The starting design is an antibody Fv directed at a bacterial GIY-YIG domain-containing protein, which it meets mainly through its heavy-chain loops.

Target sequence: MVGLVQQQNNYVYIVRCSDQTLYTGWTNHLEKRIEAHNAGKGAKYTKARRPVELVYFETFDNKGDAIKREYQIKQLKRSEKEKLILRKKKI

Starting design: VH: EVQLVESGGGLVQPGRSLRLSCTASGFSFRLYNMDWVRQAPGKGLEWVAEIKVKIPKYHTEYAESVKGRFTISRDDSKSIVYLQMNSLRTEDTALYYCTRVRDIYAGGRDYNPSDVWGKGTTVTVSS VL: DIQMTQSPSSVSASVGDRVTITCRASQSIGLYLNWYQQKPGKAPKLLIYKASTLQSGVPSRFSGSGSGTDFTLTISSLQPEDFASYFCQQTYDDRYTFGGGTKVEME

Modelled complex:
């Protein structure tokens, strides 16, 4: 479509909750989503465990890939999620 | 409106220092890696440096030609990226662009296009 | 550092021509290849990333192909606004590098 220059990022992210548990989600608006979690308007799980801190994210150029990746990350063991959080993408 | 505005260029003598600034607006600055790219008069593009987002920690990389002399940094609260240029040489003469890098995750890898460019600021190193 | 060799360095062409520009990497870079357009006196503009993915807002007459070491940018029917310089860029390793550029000019 000629002339359509808007692009929208899709993010998959991990937050660390106040009890040190991890929460995985996806969003089009990462900063607003984290603000919503900390305002108690994000998810039931995170509302009870505020404040939350963004510790990992990945950016996608399409929603389908983001949704698939969110599912994959949710299937990971805690130790595997911690490896993602600590990993540097390139040295 | 997404914008990158570079400033701080000028005429300096070899061996001196200069600090460039790039002010970003219209996007979530802290979610993007930021690069400097330069173009000498009548020449092609040369990548200079990159600073990554804070998470997990700011990581920097430099072209071999500037490593040890240039330092990239960022202030996420002000949406500014800096390039401190020390020990300037005549071959550093160029138009310096600030760029926004959109890290795109696909198939287990990140792809790193510079999807937004400023207009650049000119640095001339001449005695 | 990975060296990127573009050819030709310039091409003279007319409106409506098919223009092909090549970029060769000194080692395999997978799909880590971007293409940029730069008009005289202007900043570069992203055309293609991931070797073949068109940036939003870029006309469909532009296409990219290749993987590994050999890459091609094709303009299927040159338009007046396409007279410009074109640069490839690898982002496979930690130090990105550009090709030397190809100037597409009016015959």
């Amino acid at each position: 479509m000629v002339g359509l220059v808007q692009q929208q990022n899709n993010y998959v992210y991990i937050v660390r909750c106040s009890d040190q548990t991890l929460y995985t989600g996806w969003t089009n608006h990462l900063e607003k989503r984290i603000e919503a979690h900390n305002a108690g308007k994000g998810a039931k799980y995170t509302k009870a465990r505020r404040p939350v801190e963004l510790v990992y994210f990945e950016t996608f150029d399409n929603k389908g890939d983001a949704i698939k990746r969110e599912y994959q990350i949710k299937q990971l063991k805690r130790s595997e999620k911690e490896k993602l959080i600590l990993r540097k993408k390139k040295i | 409106e997404v914008q990158l505005v570079e400033s701080g260029g000028g005429l300096v003598q070899p061996g001196r220092s200069l600090r460039l600034s790039c002010t970003a607006s219209g996007f979530s600055f802290r979610l993007y890696n930021m690069d400097w790219v330069r173009q000498a008069p009548g020449k092609g593009l040369e990548w200079v440096a990159e600073i990554k987002v804070k998470i997990p920690k700011y990581h920097t990389e430099y072209a071999e030609s500037v490593k040890g002399r240039f330092t990239i940094s960022r202030d996420d609260s002000k949406s500014i990226v800096y390039l401190q240029m020390n020990s300037l040489r005549t071959e550093d003469t160029a138009l310096y662009y600030c760029t926004r890098v959109r890290d795109i995750y696909a198939g287990g890898r990140d792809y790193n296009p510079s999807d937004v460019w400023g207009k650049g600021t000119t640095v001339t190193v001449s005695s | 550092d990975i060296q990127m060799t573009q050819s030709p360095s310039s091409v003279s062409a007319s409106v409506g021509d098919r223009v092909t520009i090549t970029c060769r990497a000194s080692q395999s870079i997978g799909l880590y290849l971007n293409w940029y357009q730069q008009k005289p006196g202007k900043a570069p503009k992203l055309l293609i990333y991931k070797a073949s993915t068109l940036q939003s807002g870029v006309p469909s007459r532009f296409s990219g192909s290749g993987s590994g070491t050999d890459f091609t940018l094709t303009i299927s029917s040159l338009q007046p606004e396409d007279f410009a310089s074109y640069f490839c860029q690898q982002t496979y390793d930690d130090r990105y590098t550009f090709g030397g550029g190809t100037k597409v000019e009016m015959e």

All structures and binding outcomes described here are computed, and none is measured. Residues are numbered sequentially along each chain, not by an antibody numbering scheme.

In CDR-H1, heavy Leu31 lies among target Tyr11, Leu30, Glu31 and Phe57, while heavy Ser28 and Arg30 make polar contacts with target Glu31. In CDR-H2, heavy Val53 and Ile55 cover the target strand running from Leu54 to Phe57. In CDR-H3, heavy Arg102 reaches target loop residues Gln7, Asn9 and Asp61, and heavy Tyr105 pairs its backbone with that of target Thr59. The light chain adds hydrogen bonds to target Asp61 and Lys90. Each trial is compared with the parent sequence, meaning the best design up to that point.

## Trial 1: heavy Pro56Asn

Here heavy Pro56Asn is examined, and predicted binding is essentially unaffected. The proline only grazes target Ile85 and Arg87, whereas the asparagine rests against target Lys88 and hydrogen-bonds to its backbone. The pose shifts, bringing heavy Ile55 onto target Tyr56 and Phe57 but ending the packing of heavy Arg30 against target Glu31. The substitution is not kept.

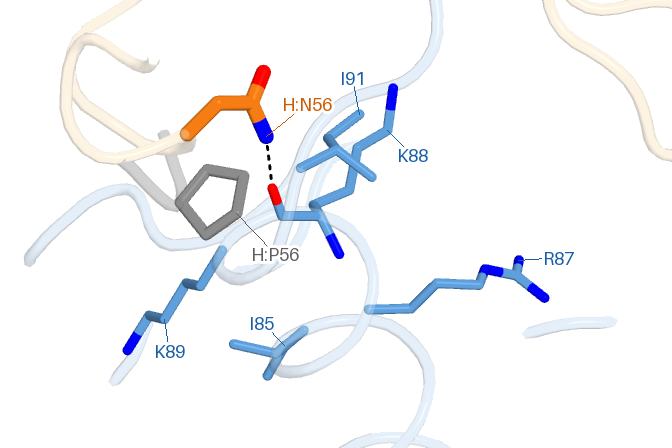
Heavy Pro56Asn is shown near target Ile85, Arg87 and Lys88, with the old side chain gray, the new one orange and target residues blue. Only one of the repeated predictions is pictured each time, with dashes for its possible hydrogen bonds; a bond that most other predictions lack is treated as absent in the text.

## Trial 2: heavy His59Met and Arg102Met

After heavy His59Met and Arg102Met, the binder is predicted to hold the target more loosely than the parent sequence does. Heavy Met59 gives up the histidine's contact with target Ile91. Heavy Met102 cannot reproduce the arginine's hydrogen bonds to target Gln7 and Asn9, and heavy Asp115 also loses its bond to Gln7. Either substitution could be responsible, and both are discarded.

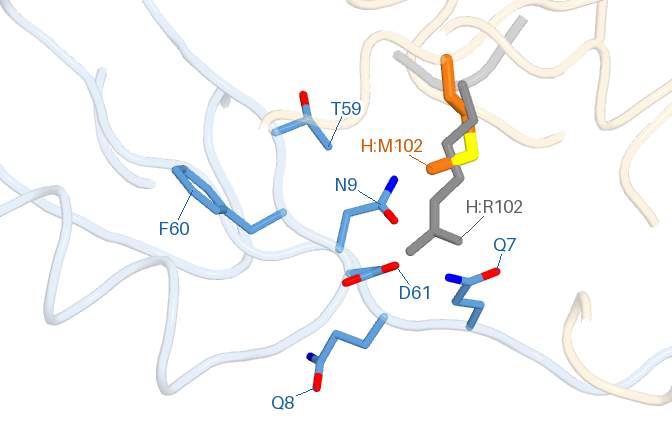
Heavy Arg102Met is shown with target Gln7, Asn9, Thr59 and Asp61.

## Trial 3: heavy Arg102Leu

With heavy Arg102Leu, the modelled complex seems more loosely bound. Leucine leans on target Asn9, but its side chain offers no hydrogen bonds, and the contacts with target Gln7 and Asp61 disappear. A new bond from light Ser56 to the backbone of target Val5 does not compensate. This polar site appears poorly suited to a hydrocarbon side chain.

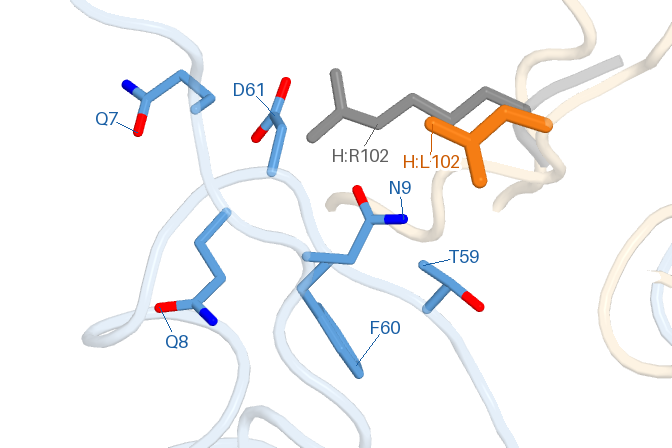
Heavy Arg102Leu is shown with target Gln7, Asn9 and Asp61.

## Trial 4: heavy Leu31Pro

Carrying heavy Leu31Pro, the predicted complex appears far less stable than that of the parent sequence. No reliable pose emerges, so the new contacts are unknown. Proline probably cannot fill the leucine's place among target Tyr11, Leu30 and Phe57, and its constrained backbone may also distort CDR-H1.

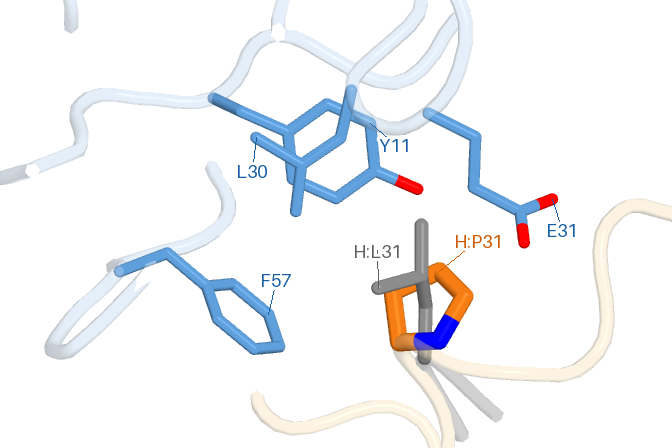
Heavy Leu31Pro is shown with target Tyr11, Leu30, Glu31 and Phe57.

## Trial 5: light Ser56Gly

With light Ser56Gly in place, the binder roughly matches the parent sequence in predicted binding. The serine only brushes target Val5 and Gln6, and glycine makes no persistent contact, so there seems to be little to lose. Serine is retained.

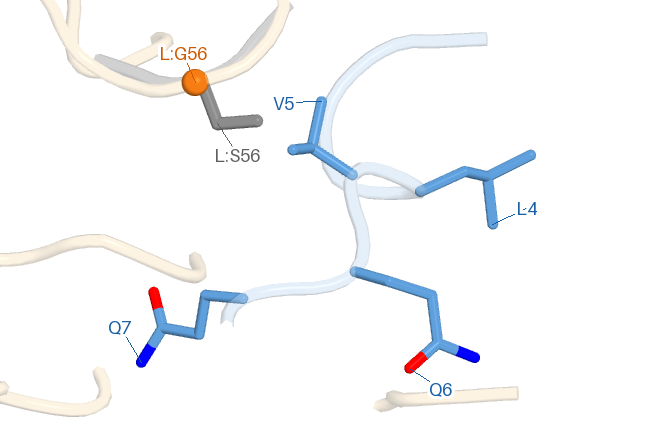
Light Ser56Gly is shown beside target Leu4 through Gln7.

## Trial 6: heavy Arg102His

The computed verdict on heavy Arg102His is reduced binding. Histidine keeps a hydrogen bond to target Asn9 and still touches target Gln7, but neither it nor heavy Asp115 hydrogen-bonds to Gln7, and its contact with target Asp61 is gone. Polarity alone seems insufficient; arginine's length, charge and multiple donors probably matter.

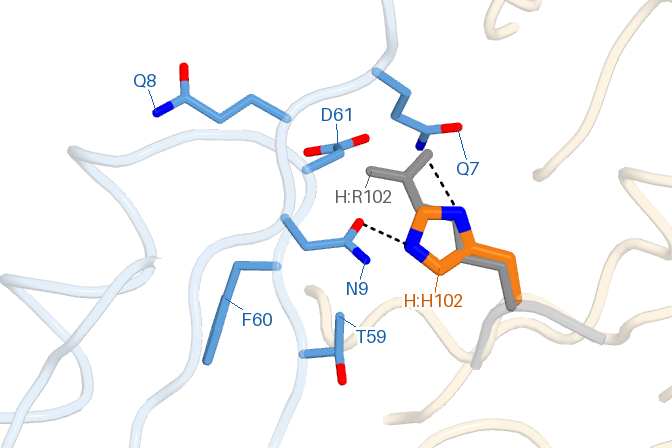
Heavy Arg102His is shown with target Gln7, Asn9 and Asp61.

## Trial 7: heavy Ile55Val and Arg109Lys

Here heavy Ile55Val and Arg109Lys are examined together, and modelled binding is about the same. The valine keeps the contacts with target Leu54 and Val55 and adds target Tyr56. Heavy position 109 has no lasting contact with the target in either form. Neither substitution is carried forward from this trial.

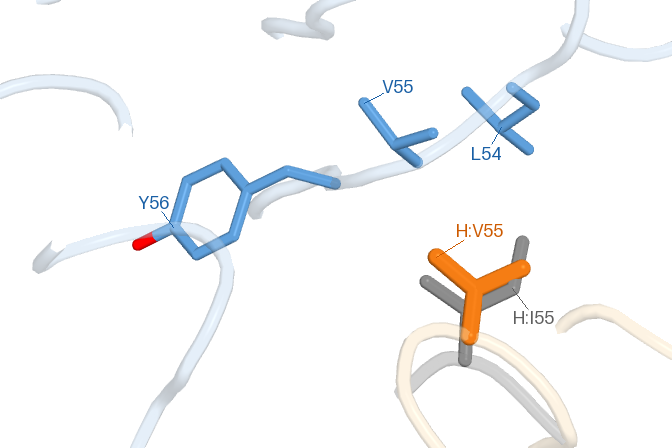
Heavy Ile55Val is shown against target Leu54, Val55 and Tyr56.

## Trial 8: heavy Tyr32Glu

After heavy Tyr32Glu, the binder is expected to hold the target about as tightly as the parent sequence does. The tyrosine's hydrogen bond to target Asn9 gives way to a marginal contact with target Tyr11. The pose moves, and heavy Asp115 loses its bond to target Gln7. Neither hydrogen bond appears essential, and the parent sequence stands.

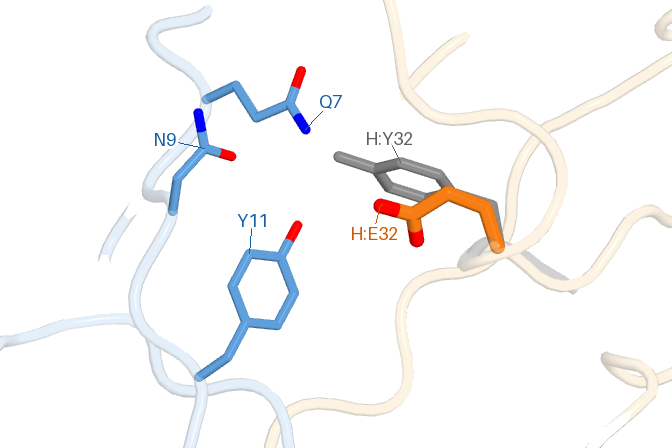
Heavy Tyr32Glu is shown with target Gln7, Asn9 and Tyr11.

## Trial 9: heavy Pro56Asn and light Asp93Ser

With heavy Pro56Asn and light Asp93Ser, the modelled complex seems more tightly bound, and both enter the parent sequence. Neither new residue contacts the target consistently, and the old ones did so marginally at most. In the shifted pose, heavy Ile55 gains target Tyr56 and Phe57, while heavy Arg30 and Val53 stop packing against target Glu31 and Phe57, respectively. Because heavy Pro56Asn alone is neutral, light Asp93Ser is implicated, by itself or in combination, but the contacts do not reveal how.

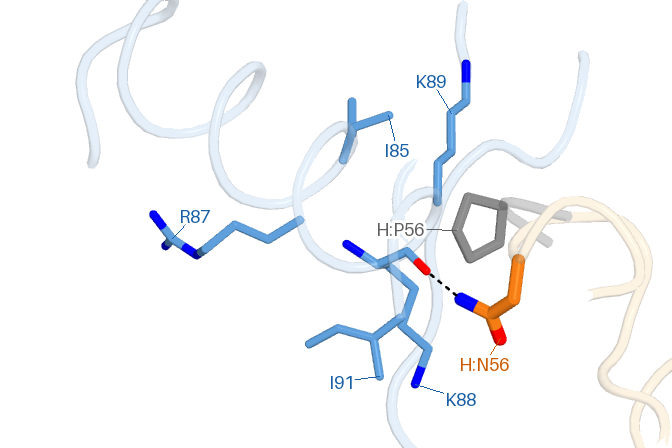
Heavy Pro56Asn is shown with target Ile85, Arg87, Lys88 and Lys89.

## Trial 10: heavy Ile55Val

Carrying heavy Ile55Val, the predicted complex appears more stable than that of the new parent sequence, and the substitution is kept. Isoleucine covers target Val55, Tyr56 and Phe57, whereas valine covers target Leu54, Tyr56 and Phe57. Heavy Val53 returns to target Phe57, and heavy His59 rests on target Ile91. The smaller side chain may let CDR-H2 settle against the strand. Given the neutral result of trial 7, any such benefit seems to depend on the accompanying substitutions.

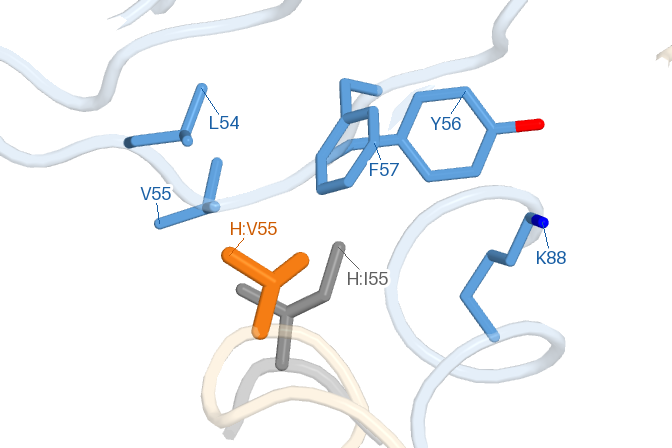
Heavy Ile55Val is shown against target Leu54 through Phe57.

## Trial 11: heavy Asp115Leu

With heavy Asp115Leu in place, the binder is predicted to underperform the parent sequence by a wide margin. The aspartate scarcely reaches target Gln7, and the variant cannot be placed with confidence. Direct contacts do not explain so large a loss; the aspartate may instead support the conformation of CDR-H3 from its base.

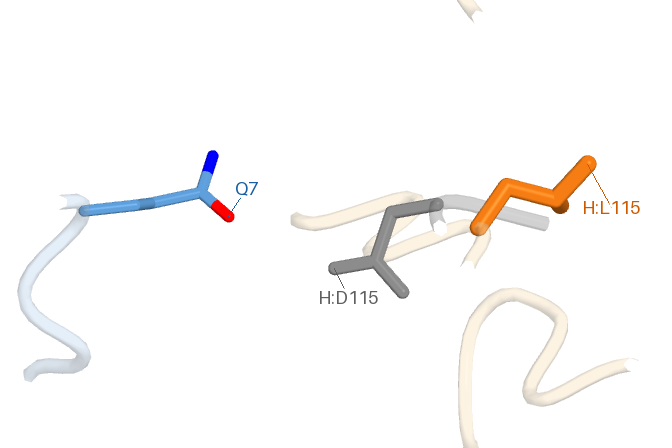
Heavy Asp115Leu is shown near target Gln7, with the variant superimposed on the pose of the parent sequence.

## Trial 12: heavy Ile104Lys

The computed verdict on heavy Ile104Lys is greatly reduced binding. Isoleucine lies against target Asp61, but lysine moves to target Thr59 and forms no salt bridge with the aspartate. The binder shifts, gaining contacts at target Arg87 and Lys89 while heavy Ser28 leaves target Glu31 and heavy Val53 leaves target Phe57. The branched hydrophobic residue may help to hold the pose.

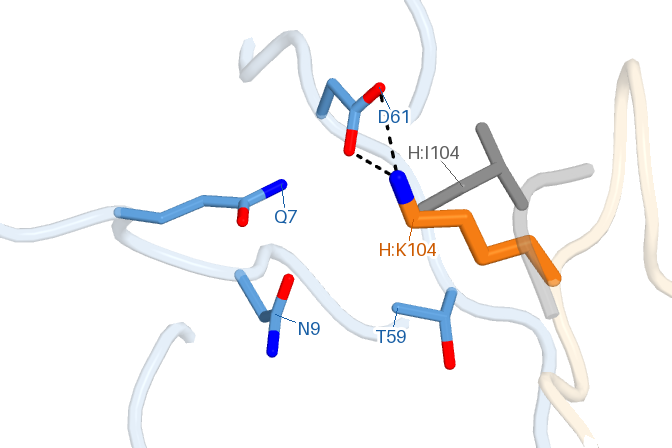
Heavy Ile104Lys is shown with target Thr59 and Asp61.

## Trial 13: heavy Ser28Thr

Here heavy Ser28Thr is examined, and predicted binding is diminished. Both residues touch and hydrogen-bond to target Glu31, but with threonine present, heavy Leu31 loses its contact with that helix residue. The added methyl group may disturb the close fit of CDR-H1.

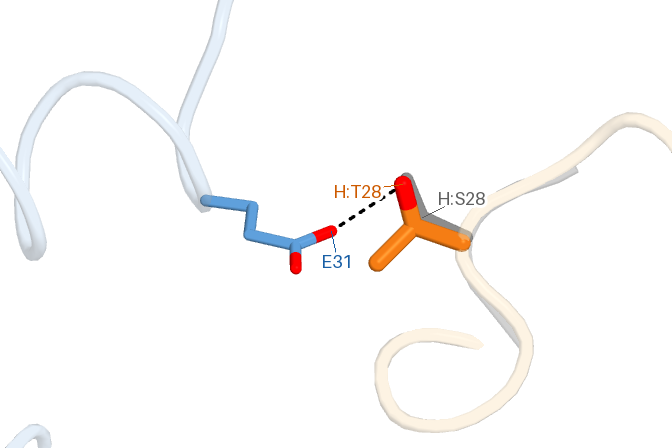
Heavy Ser28Thr is shown beside target Glu31.

## Trial 14: heavy Asp103Ser

After heavy Asp103Ser, the binder is predicted to hold the target more tightly than the parent sequence does, and the substitution is adopted. Both side chains only skim target Thr59, but neighbouring heavy Arg102 now packs against target Asp61. Removing an adjacent negative charge may free the arginine to approach this acidic residue, which would make the benefit indirect.

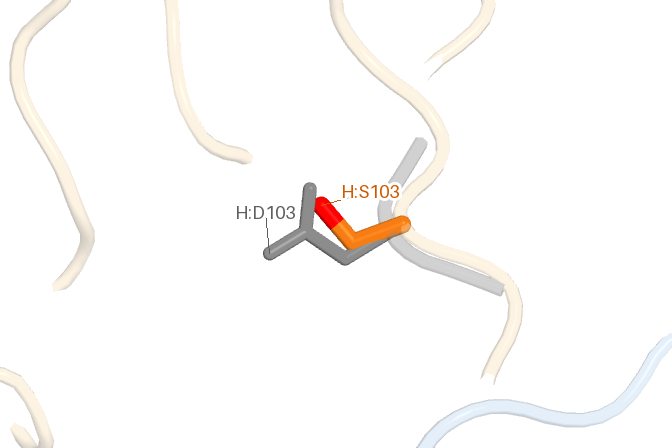
Heavy Asp103Ser is shown with no target residue close enough to be drawn.

## Trial 15: heavy Arg102Ser and light Thr53Tyr

With heavy Arg102Ser and light Thr53Tyr, the modelled complex seems more loosely bound. Serine forfeits the arginine's contacts with target Gln7, Gln8, Asn9 and Asp61, while light position 53 remains at the fringe of Asp61. The salt bridge from light Lys50 to target Asp61 also breaks, and heavy Val55 leaves target Tyr56. Earlier trials make the loss of arginine the likelier cause, although this pair does not isolate it.

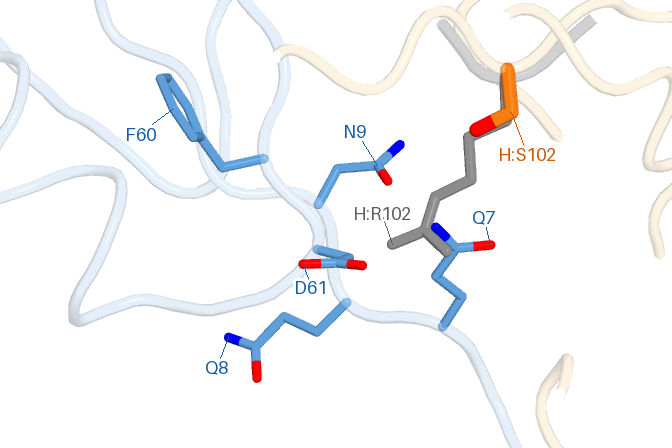
Heavy Arg102Ser is shown with target Gln7, Gln8, Asn9 and Asp61.

## Trial 16: heavy Tyr105Phe

Carrying heavy Tyr105Phe, the predicted complex appears about as stable as that of the parent sequence. Phenylalanine preserves the packing against target Glu58, Phe60 and Arg69 and the backbone pairing with target Thr59. Only the hydrogen bond to target Arg69 is lost, suggesting that the hydroxyl is dispensable. Tyrosine is retained.

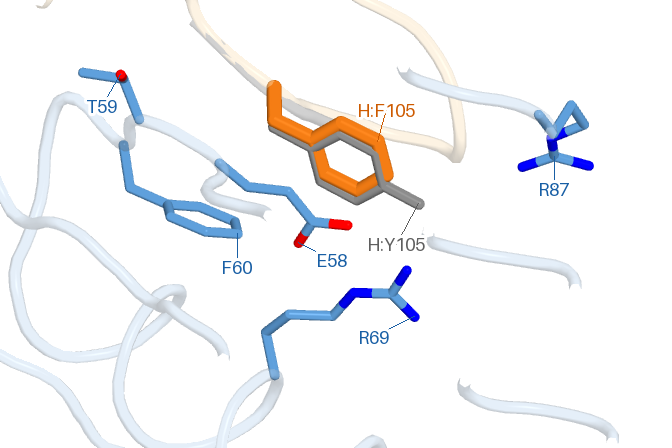
Heavy Tyr105Phe is shown with target Glu58, Thr59, Phe60 and Arg69.

## Trial 17: heavy Leu31Tyr

With heavy Leu31Tyr in place, the binder falls far below the parent sequence in predicted binding. Tyrosine still meets target Leu30, Glu31 and Phe57 but exchanges target Tyr11 for Leu54. Packing is also lost between heavy Ser28 and target Glu31, heavy Val55 and target Tyr56, and heavy Arg102 and target Asp61. The ring is probably too bulky for this site, unsettling all three heavy-chain loops.

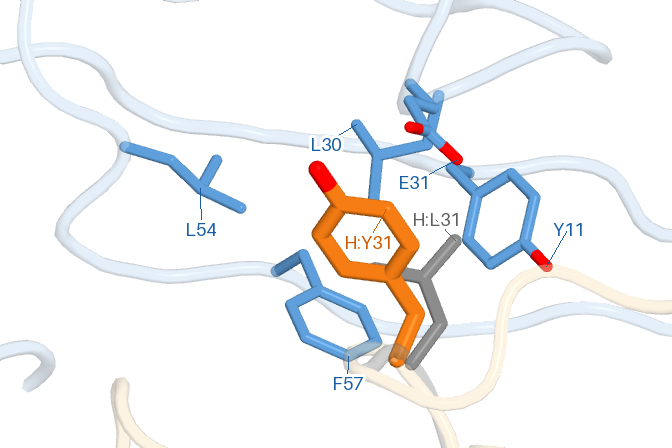
Heavy Leu31Tyr is shown with target Tyr11, Leu30, Glu31, Leu54 and Phe57.

## Trial 18: heavy Lys57Leu

The computed verdict on heavy Lys57Leu is essentially unchanged binding. Leucine keeps the contact with target Lys89 while removing a close approach of two positive charges. That repulsion presumably costs little, perhaps because lysines are flexible, and the substitution is not kept.

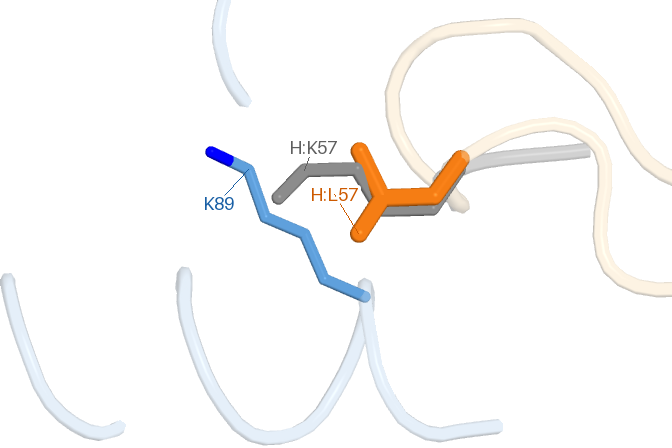
Heavy Lys57Leu is shown beside target Lys89.

## Final design and target preferences

The best design carries heavy Ile55Val, Pro56Asn and Asp103Ser together with light Asp93Ser. It is predicted to bind far better than the starting design, and its interface is modelled with confidence.

Final design: VH: EVQLVESGGGLVQPGRSLRLSCTASGFSFRLYNMDWVRQAPGKGLEWVAEIKVKVNKYHTEYAESVKGRFTISRDDSKSIVYLQMNSLRTEDTALYYCTRVRSIYAGGRDYNPSDVWGKGTTVTVSS VL: DIQMTQSPSSVSASVGDRVTITCRASQSIGLYLNWYQQKPGKAPKLLIYKASTLQSGVPSRFSGSGSGTDFTLTISSLQPEDFASYFCQQTYSDRYTFGGGTKVEME

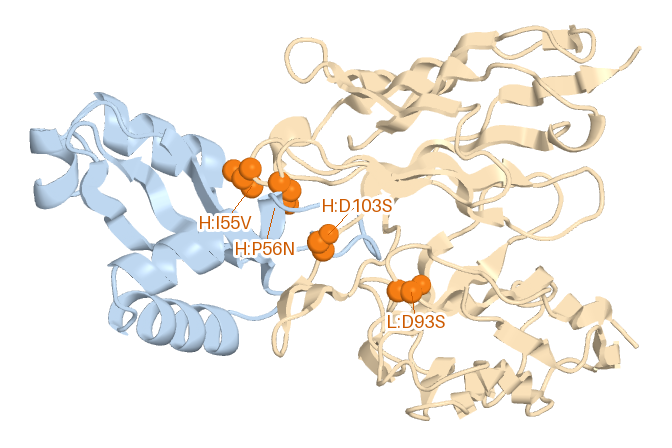
The final complex is shown with the target pale blue, the binder pale orange and the side chains that differ from the starting design as orange spheres.

The predictions favor a closely fitted aliphatic surface around target Phe57. This means leucine at heavy position 31, flanked by a small serine at heavy 28 that bonds to target Glu31, and, in the final background, valine at heavy 55. At the polar site formed by target Gln7 to Asn9 and Asp61, they favor arginine at heavy 102, with serine rather than aspartate at heavy 103 and hydrophobic isoleucine at heavy 104. Light Tyr49 and Lys50 also engage target Asp61. Either tyrosine or phenylalanine serves at heavy 105, along the target strand at Thr59.

The predictions disfavor proline or tyrosine at heavy 31, threonine at heavy 28, shorter replacements for heavy Arg102, lysine at heavy 104 and leucine in place of heavy Asp115. They tolerate the substitutions tried at heavy 32, heavy 57 and light 56. They also favor keeping heavy Asn56 and light Ser93 together, a reminder that residues with little direct contact can still influence modelled binding.